# Designing a Nanobody Against Glutathione Transferase

Our target is a glutathione transferase from Ecdysozoa, possibly just one domain of the enzyme.

Target sequence: MVNYKLTYFNVTGLAEPIRLLLHQSGIKFEDIRFDFEEWPKIKPTTPLGQVPVLEIDGKPFVQSKAIARFIARKNN

The site combines a helical stretch from F36 to K43, a loop around Q50 and V51, and strand residues Y8 and F9. Facing it is a 120-residue nanobody, which uses all three CDR loops.

Starting design: QVQLQESGGGSVQAGGSLRLSCVASGSSFRITPFDWYRQAPGKQRELVAGIYGKNRTVYGDFVKGRFTISRDNAKNTVYLQMDSLKPEDTAVYYCAALGRIGLFGYQEYWGHGTQVTVSS

The two are predicted to dock like this:
Amino acid sequence: MVNYKLTYFNVTGLAEPIRLLLHQSGIKFEDIRFDFEEWPKIKPTTPLGQVPVLEIDGKPFVQSKAIARFIARKNN
Amino acid sequence: QVQLQESGGGSVQAGGSLRLSCVASGSSFRITPFDWYRQAPGKQRELVAGIYGKNRTVYGDFVKGRFTISRDNAKNTVYLQMDSLKPEDTAVYYCAALGRIGLFGYQEYWGHGTQVTVSS
Repeated sequence: MVNYKLTYFNVTGLAEPIRLLLHQSGIKFEDIRFDFEEWPKIKPTTPLGQVPVLEIDGKPFVQSKAIARFIARKNN
Repeated sequence: QVQLQESGGGSVQAGGSLRLSCVASGSSFRITPFDWYRQAPGKQRELVAGIYGKNRTVYGDFVKGRFTISRDNAKNTVYLQMDSLKPEDTAVYYCAALGRIGLFGYQEYWGHGTQVTVSS
């Protein structure tokens, strides 16, 4: 079983591209949401001080375009 | 492209004060969150102060009420007021900000640093 975990800002609804792609692809994922006030707590968990971060079985992927291409390829 | 420029560093005697400024510029830049770090020779970079969201501030334990972070969103500027300076505060001070990259990404941007020297 592949474990997906997304860390990104708390955007109301499913308007943000990465969450929308995961949902439309039927991929179950842990959805870690945070506000700007929480950034000091989140920053140490990010590999380059960047969000979004998608973890696949613990391996982190950054940069929104690379993440989107990966999800689209997996969904066919 | 986001750029950060520190200013206000210099030399002071112990007990003195300095005010650092960090001005952010760039066509896509939005300032939130914002940090000050420092690095003394031979030491790891450490958090001095941060300002996040509306009014949340964080300070490193060594600050002990001597420094105050503030910001002016209209000028895209963050300040660090440094009072009761000690020789151990001697370091290069860097500002860092979380800014947008691309359509929905955020990454950390860093200034070049400003030297603060406190003599006994």

We number each chain sequentially, without an antibody scheme. All structures and binding effects here are computed rather than measured, so they could be mistaken.

## 1. R56->P

We begin in CDR2, where binder R56 rests on target E37 and hydrogen-bonds to its backbone. In the model, R56->P makes the binder about as sticky as before. Proline finds no lasting contact, but binder T57 picks up target E37, which may compensate. We keep the starting design.

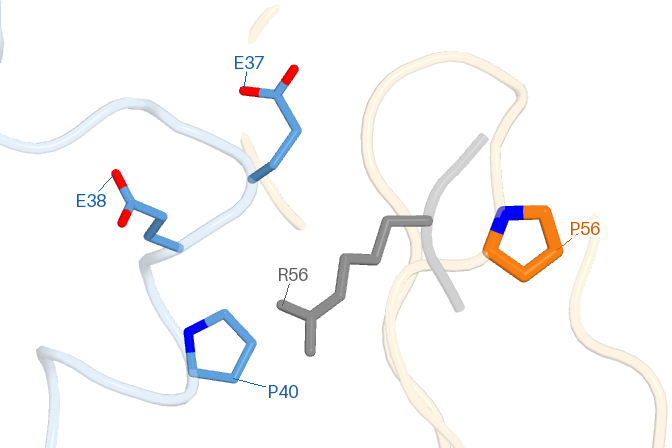
R56->P near target E37, E38 and P40, with the old side chain gray, the new one orange and target residues blue. Dashes in these pictures mark polar contacts in a single prediction; a bond that most other predictions lack is treated as absent in the text.

## 2. K54->R and F104->S

Binder K54 only grazes target E37. In CDR3, F104 lies against target P17, I18, P52 and S64, with a backbone hydrogen bond to Y8. The paired change hurts predicted binding, and no reliable complex emerges. Losing the large ring is a plausible cause, though we cannot separate the substitutions.

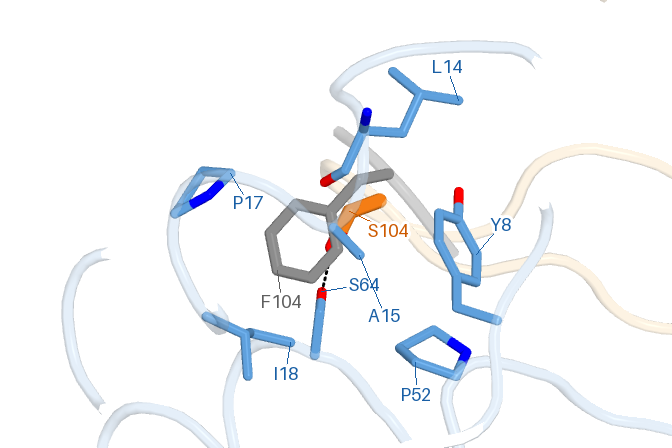
F104->S near target Y8, P17, I18, P52 and S64.

## 3. Y52->L and G53->H

In CDR2, Y52 contacts target E37 and P40, while G53 brushes target F36 and E37. These substitutions are predicted to weaken binding, and the binder's placement becomes uncertain. Leucine may cover less of the helix, or histidine may crowd it.

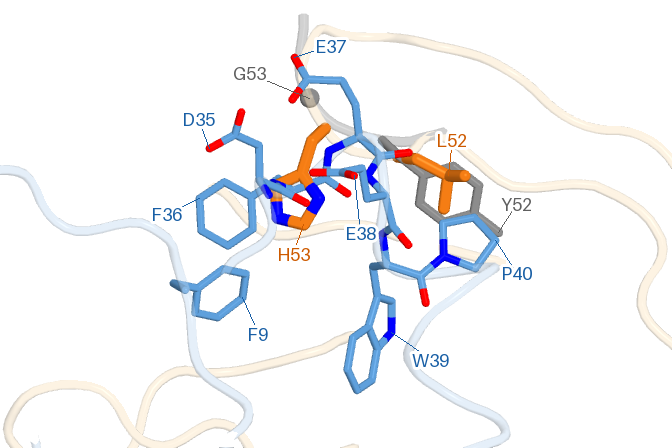
Y52->L and G53->H, overlaid on the earlier pose near target F36, E37 and P40.

## 4. F104->M and Y106->V

Now take two CDR3 rings. F104 sits by target P17, while Y106 touches target Y8, F9, F36 and V51, pairing backbones with V51. Modelled binding after both substitutions is worse than that of the running best, with no dependable pose. Both replacements are hydrophobic, so size or shape may matter at one or both positions.

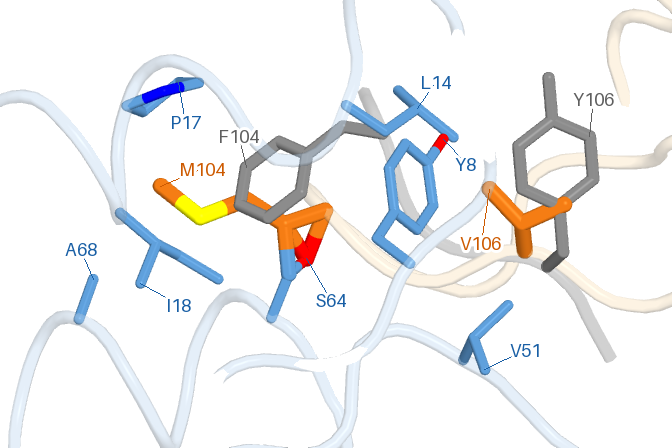
F104->M and Y106->V near target Y8, P17, I18 and V51.

## 5. G105->D

Between those rings, binder G105 hardly reaches target V51, P52 and S64. The predicted outcome for G105->D, compared with the running best, is a large gain. Aspartate nestles against target Q63 and S64 and hydrogen-bonds to both the side chain and backbone of S64. Its carboxylate probably satisfies donors that glycine leaves unused. This becomes the running best.

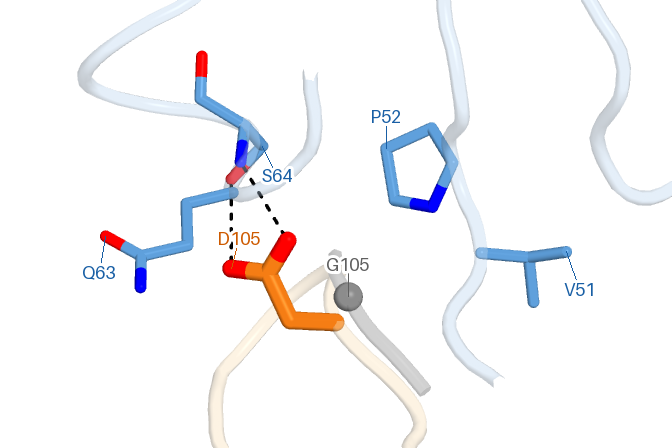
G105->D near target V51, P52, Q63 and S64.

## 6. Y106->Q

Binder Y106 now lies among target F9, F36 and V51. In the calculation, Y106->Q renders the binder far less sticky, and it has no trustworthy position on the target. A flexible polar amide is likely a poor replacement for a ring among these hydrophobic neighbors.

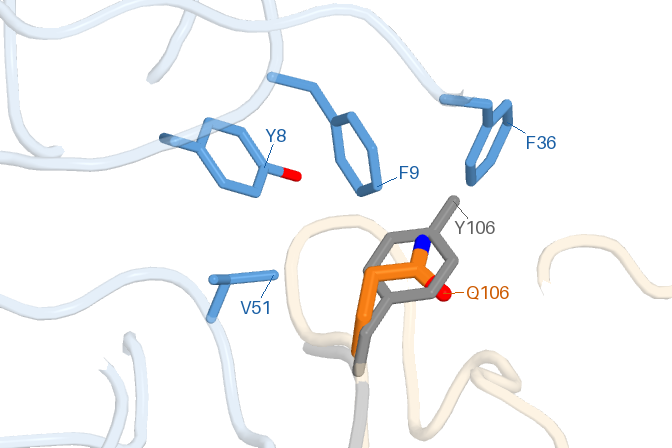
Y106->Q near target Y8, F9, F36 and V51.

## 7. P33->I and Q107->R

In CDR1, P33 leans on target F36 and W39, and in CDR3, Q107 leans on target Q50. The combined change is roughly neutral for predicted binding. Both new side chains keep the same partners, while gains and losses elsewhere may cancel. We carry neither forward.

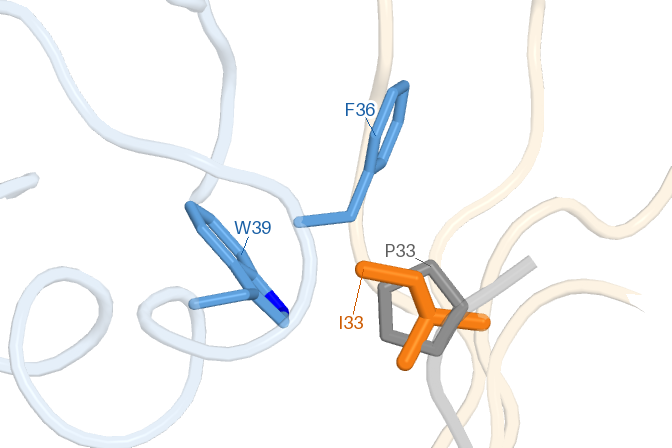
P33->I beside target F36 and W39.

## 8. R56->N and Y106->V

Binder R56 contacts target E37, and Y106 contacts target F9, F36 and V51. This pair is predicted to weaken binding greatly. Asparagine scarcely reaches target E37. Valine retains target F9 and V51, including the backbone pairing, but loses F36. Since position 56 tolerates proline in round 1, the missing ring is the likelier cause.

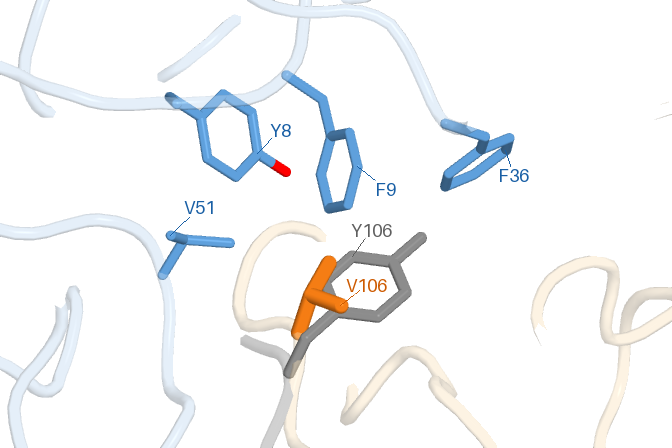
Y106->V near target Y8, F9, F36 and V51.

## 9. D105->T

Binder D105 touches target Q63 and holds target S64 through side chain and backbone. Expected binding after D105->T is worse than that of the running best. Threonine keeps one hydrogen bond to target S64 and touches Q50, but gives up Q63 and the S64 backbone. A neutral hydroxyl seems to do only part of the carboxylate's job.

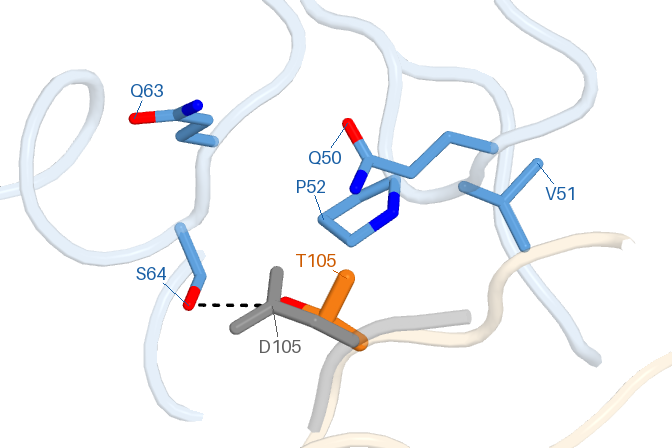
D105->T near target Q50, Q63 and S64.

## 10. L98->Q

Near the base of CDR3, L98 rests against target W39. Set against the running best, the computed outcome for L98->Q is a large loss. No convincing complex forms, perhaps because burying an amide against tryptophan costs hydrogen bonds to water that are not replaced.

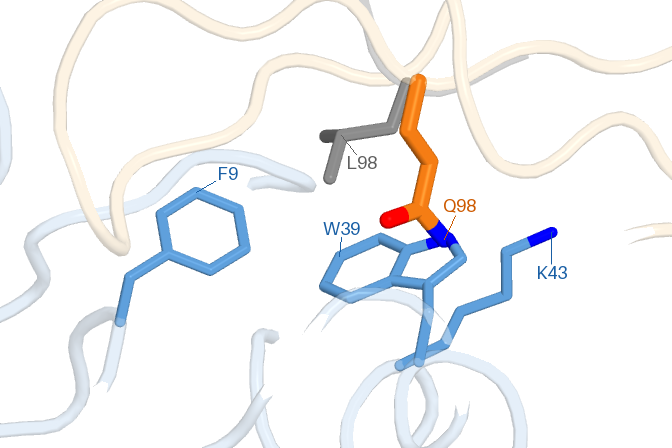
L98->Q, overlaid on the earlier pose near target F9, W39 and K43.

## 11. P33->I and E108->D

Binder P33 touches target F36 and W39. In CDR3, E108 forms a salt bridge with target K43 and pairs backbones with target G49. Together, the substitutions make the modelled binder stickier.

Isoleucine adds target P40, and aspartate adds target W39 while preserving the salt bridge and backbone pairing. Binder D35 also meets target P40, and framework Y37 moves its hydrogen bond from target K43 to the P40 backbone. A closer fit along the helix may explain the gain, but we cannot credit either substitution alone. Both enter the running best.

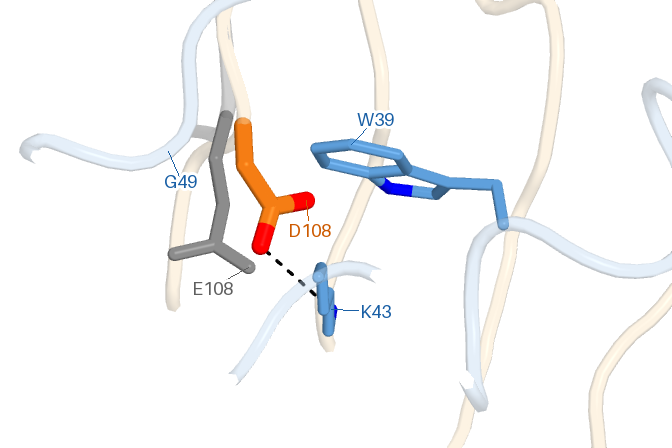
E108->D near target W39, K43 and G49.

## 12. Y52->W and L98->I

Binder Y52 now contacts target F36 and E37, and L98 contacts target F9 and W39. This change badly hurts predicted binding and leaves the pose unresolved. Tryptophan is bulkier than tyrosine, and isoleucine branches closer to the backbone than leucine, so either could spoil the fit.

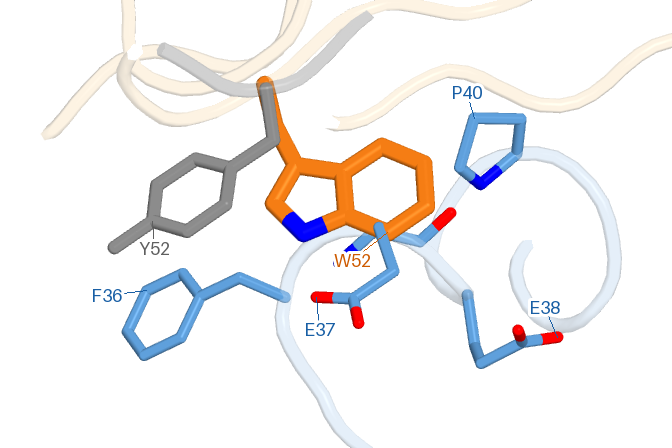
Y52->W, overlaid on the earlier pose near target F36, E37 and P40.

## 13. D105->L

We return to binder D105 and its contacts with target Q63 and S64. D105->L is predicted to weaken binding sharply. Leucine touches only target P52. It resembles aspartate in shape but its side chain cannot hydrogen-bond, which suggests that this spot needs polar chemistry more than bulk.

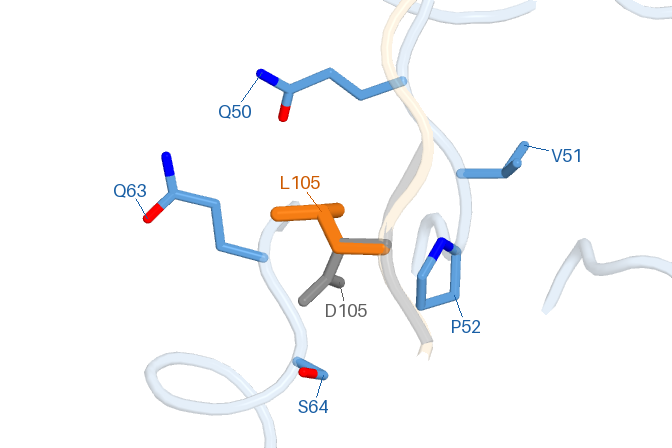
D105->L near target P52, Q63 and S64.

## 14. F104->Q

Binder F104 sits on target P17 and makes a backbone hydrogen bond to target Y8. Predicted binding after F104->Q falls below that of the running best. Glutamine keeps both contacts, so they do not explain the difference. An aromatic face may simply suit proline better.

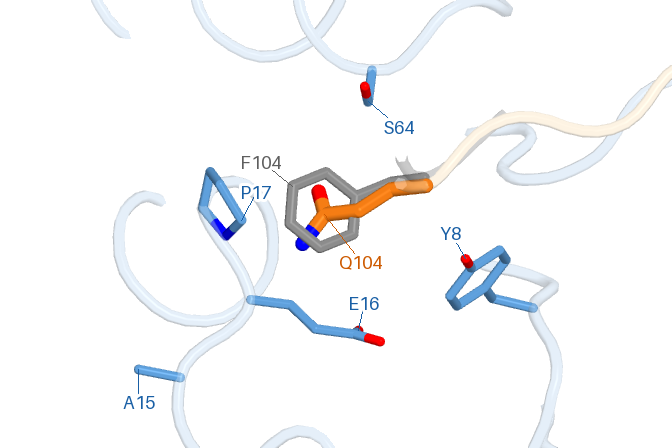
F104->Q near target Y8, A15 and P17.

## 15. D108->F

Binder D108 touches target W39, K43 and G49, with a salt bridge to the lysine. The modelled outcome for D108->F, relative to the running best, is a heavy loss, with no credible pose. Phenylalanine cannot pair with a positive charge as an acid does, and it may also be too large here.

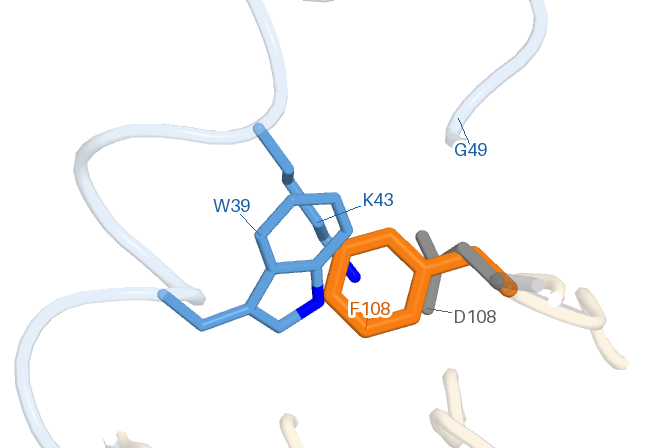
D108->F, overlaid on the earlier pose near target W39, K43 and G49.

## 16. Q107->R

Binder Q107 lies along target Q50 and hydrogen-bonds to it. In the prediction, Q107->R makes the binder stickier. Arginine stays against target Q50 but loses the hydrogen bond, so the contacts leave this gain unexplained. In round 7 it comes with P33->I and no net benefit, suggesting that context matters. It joins the running best.

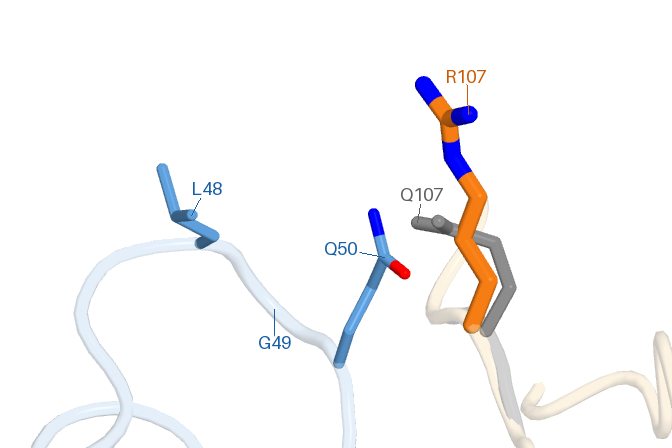
Q107->R near target L48, G49 and Q50.

## 17. I33->W and R56->Y

Binder I33 contacts target F36, W39 and P40, and R56 contacts target E37. The change to two aromatics severely hurts predicted binding, and the model cannot settle on a pose. Crowding against the helix is plausible, though either ring could be responsible.

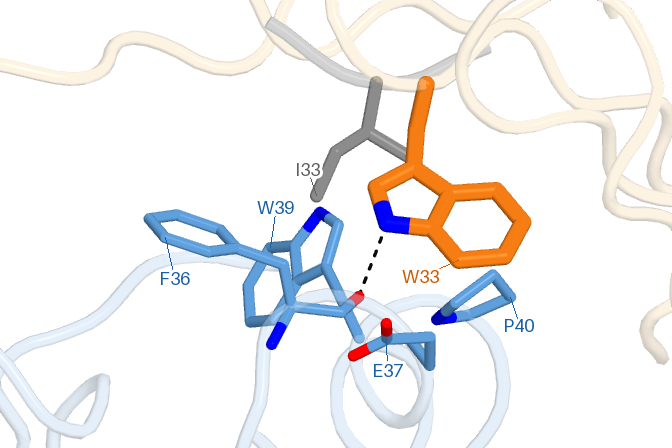
I33->W near target F36, E37, W39 and P40.

## What this target wants

The best design comes from round 16 and carries P33->I, G105->D, Q107->R and E108->D. It is predicted to bind far better than the start, with a confidently modelled interface.

Final design: QVQLQESGGGSVQAGGSLRLSCVASGSSFRITIFDWYRQAPGKQRELVAGIYGKNRTVYGDFVKGRFTISRDNAKNTVYLQMDSLKPEDTAVYYCAALGRIGLFDYRDYWGHGTQVTVSS

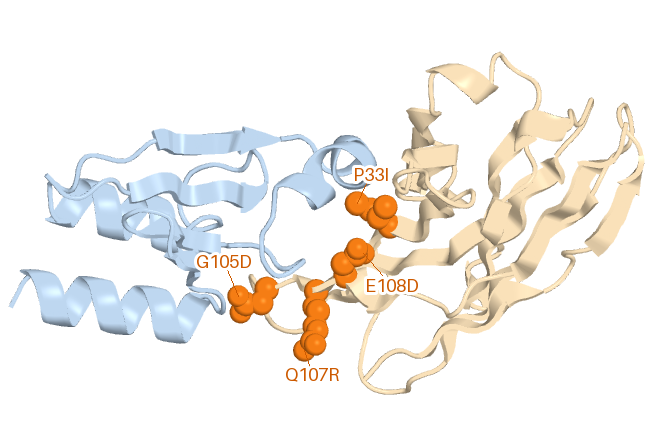
The final complex, with the target pale blue, the binder pale orange and side chains that differ from the start as orange spheres.

The predictions favor an interface built around CDR3. Binder position 105 prefers aspartate, which hydrogen-bonds to target S64, over glycine, threonine or leucine. On either side, they favor rings: F104 against target P17, and Y106 among target F9, F36 and V51. Binder 98 suits leucine against target F9 and W39, and 108 suits an acid facing target K43.

With less certainty, they favor arginine at binder 107 beside target Q50, and I33 together with D108 along the target's helix. Binder 56 appears more forgiving, while Y52 is worth keeping, although it is only tested in pairs. The clearest things to avoid, according to these models, are polar amides at binder 98, 104 and 106, and hydrophobic side chains in place of the acids at 105 and 108.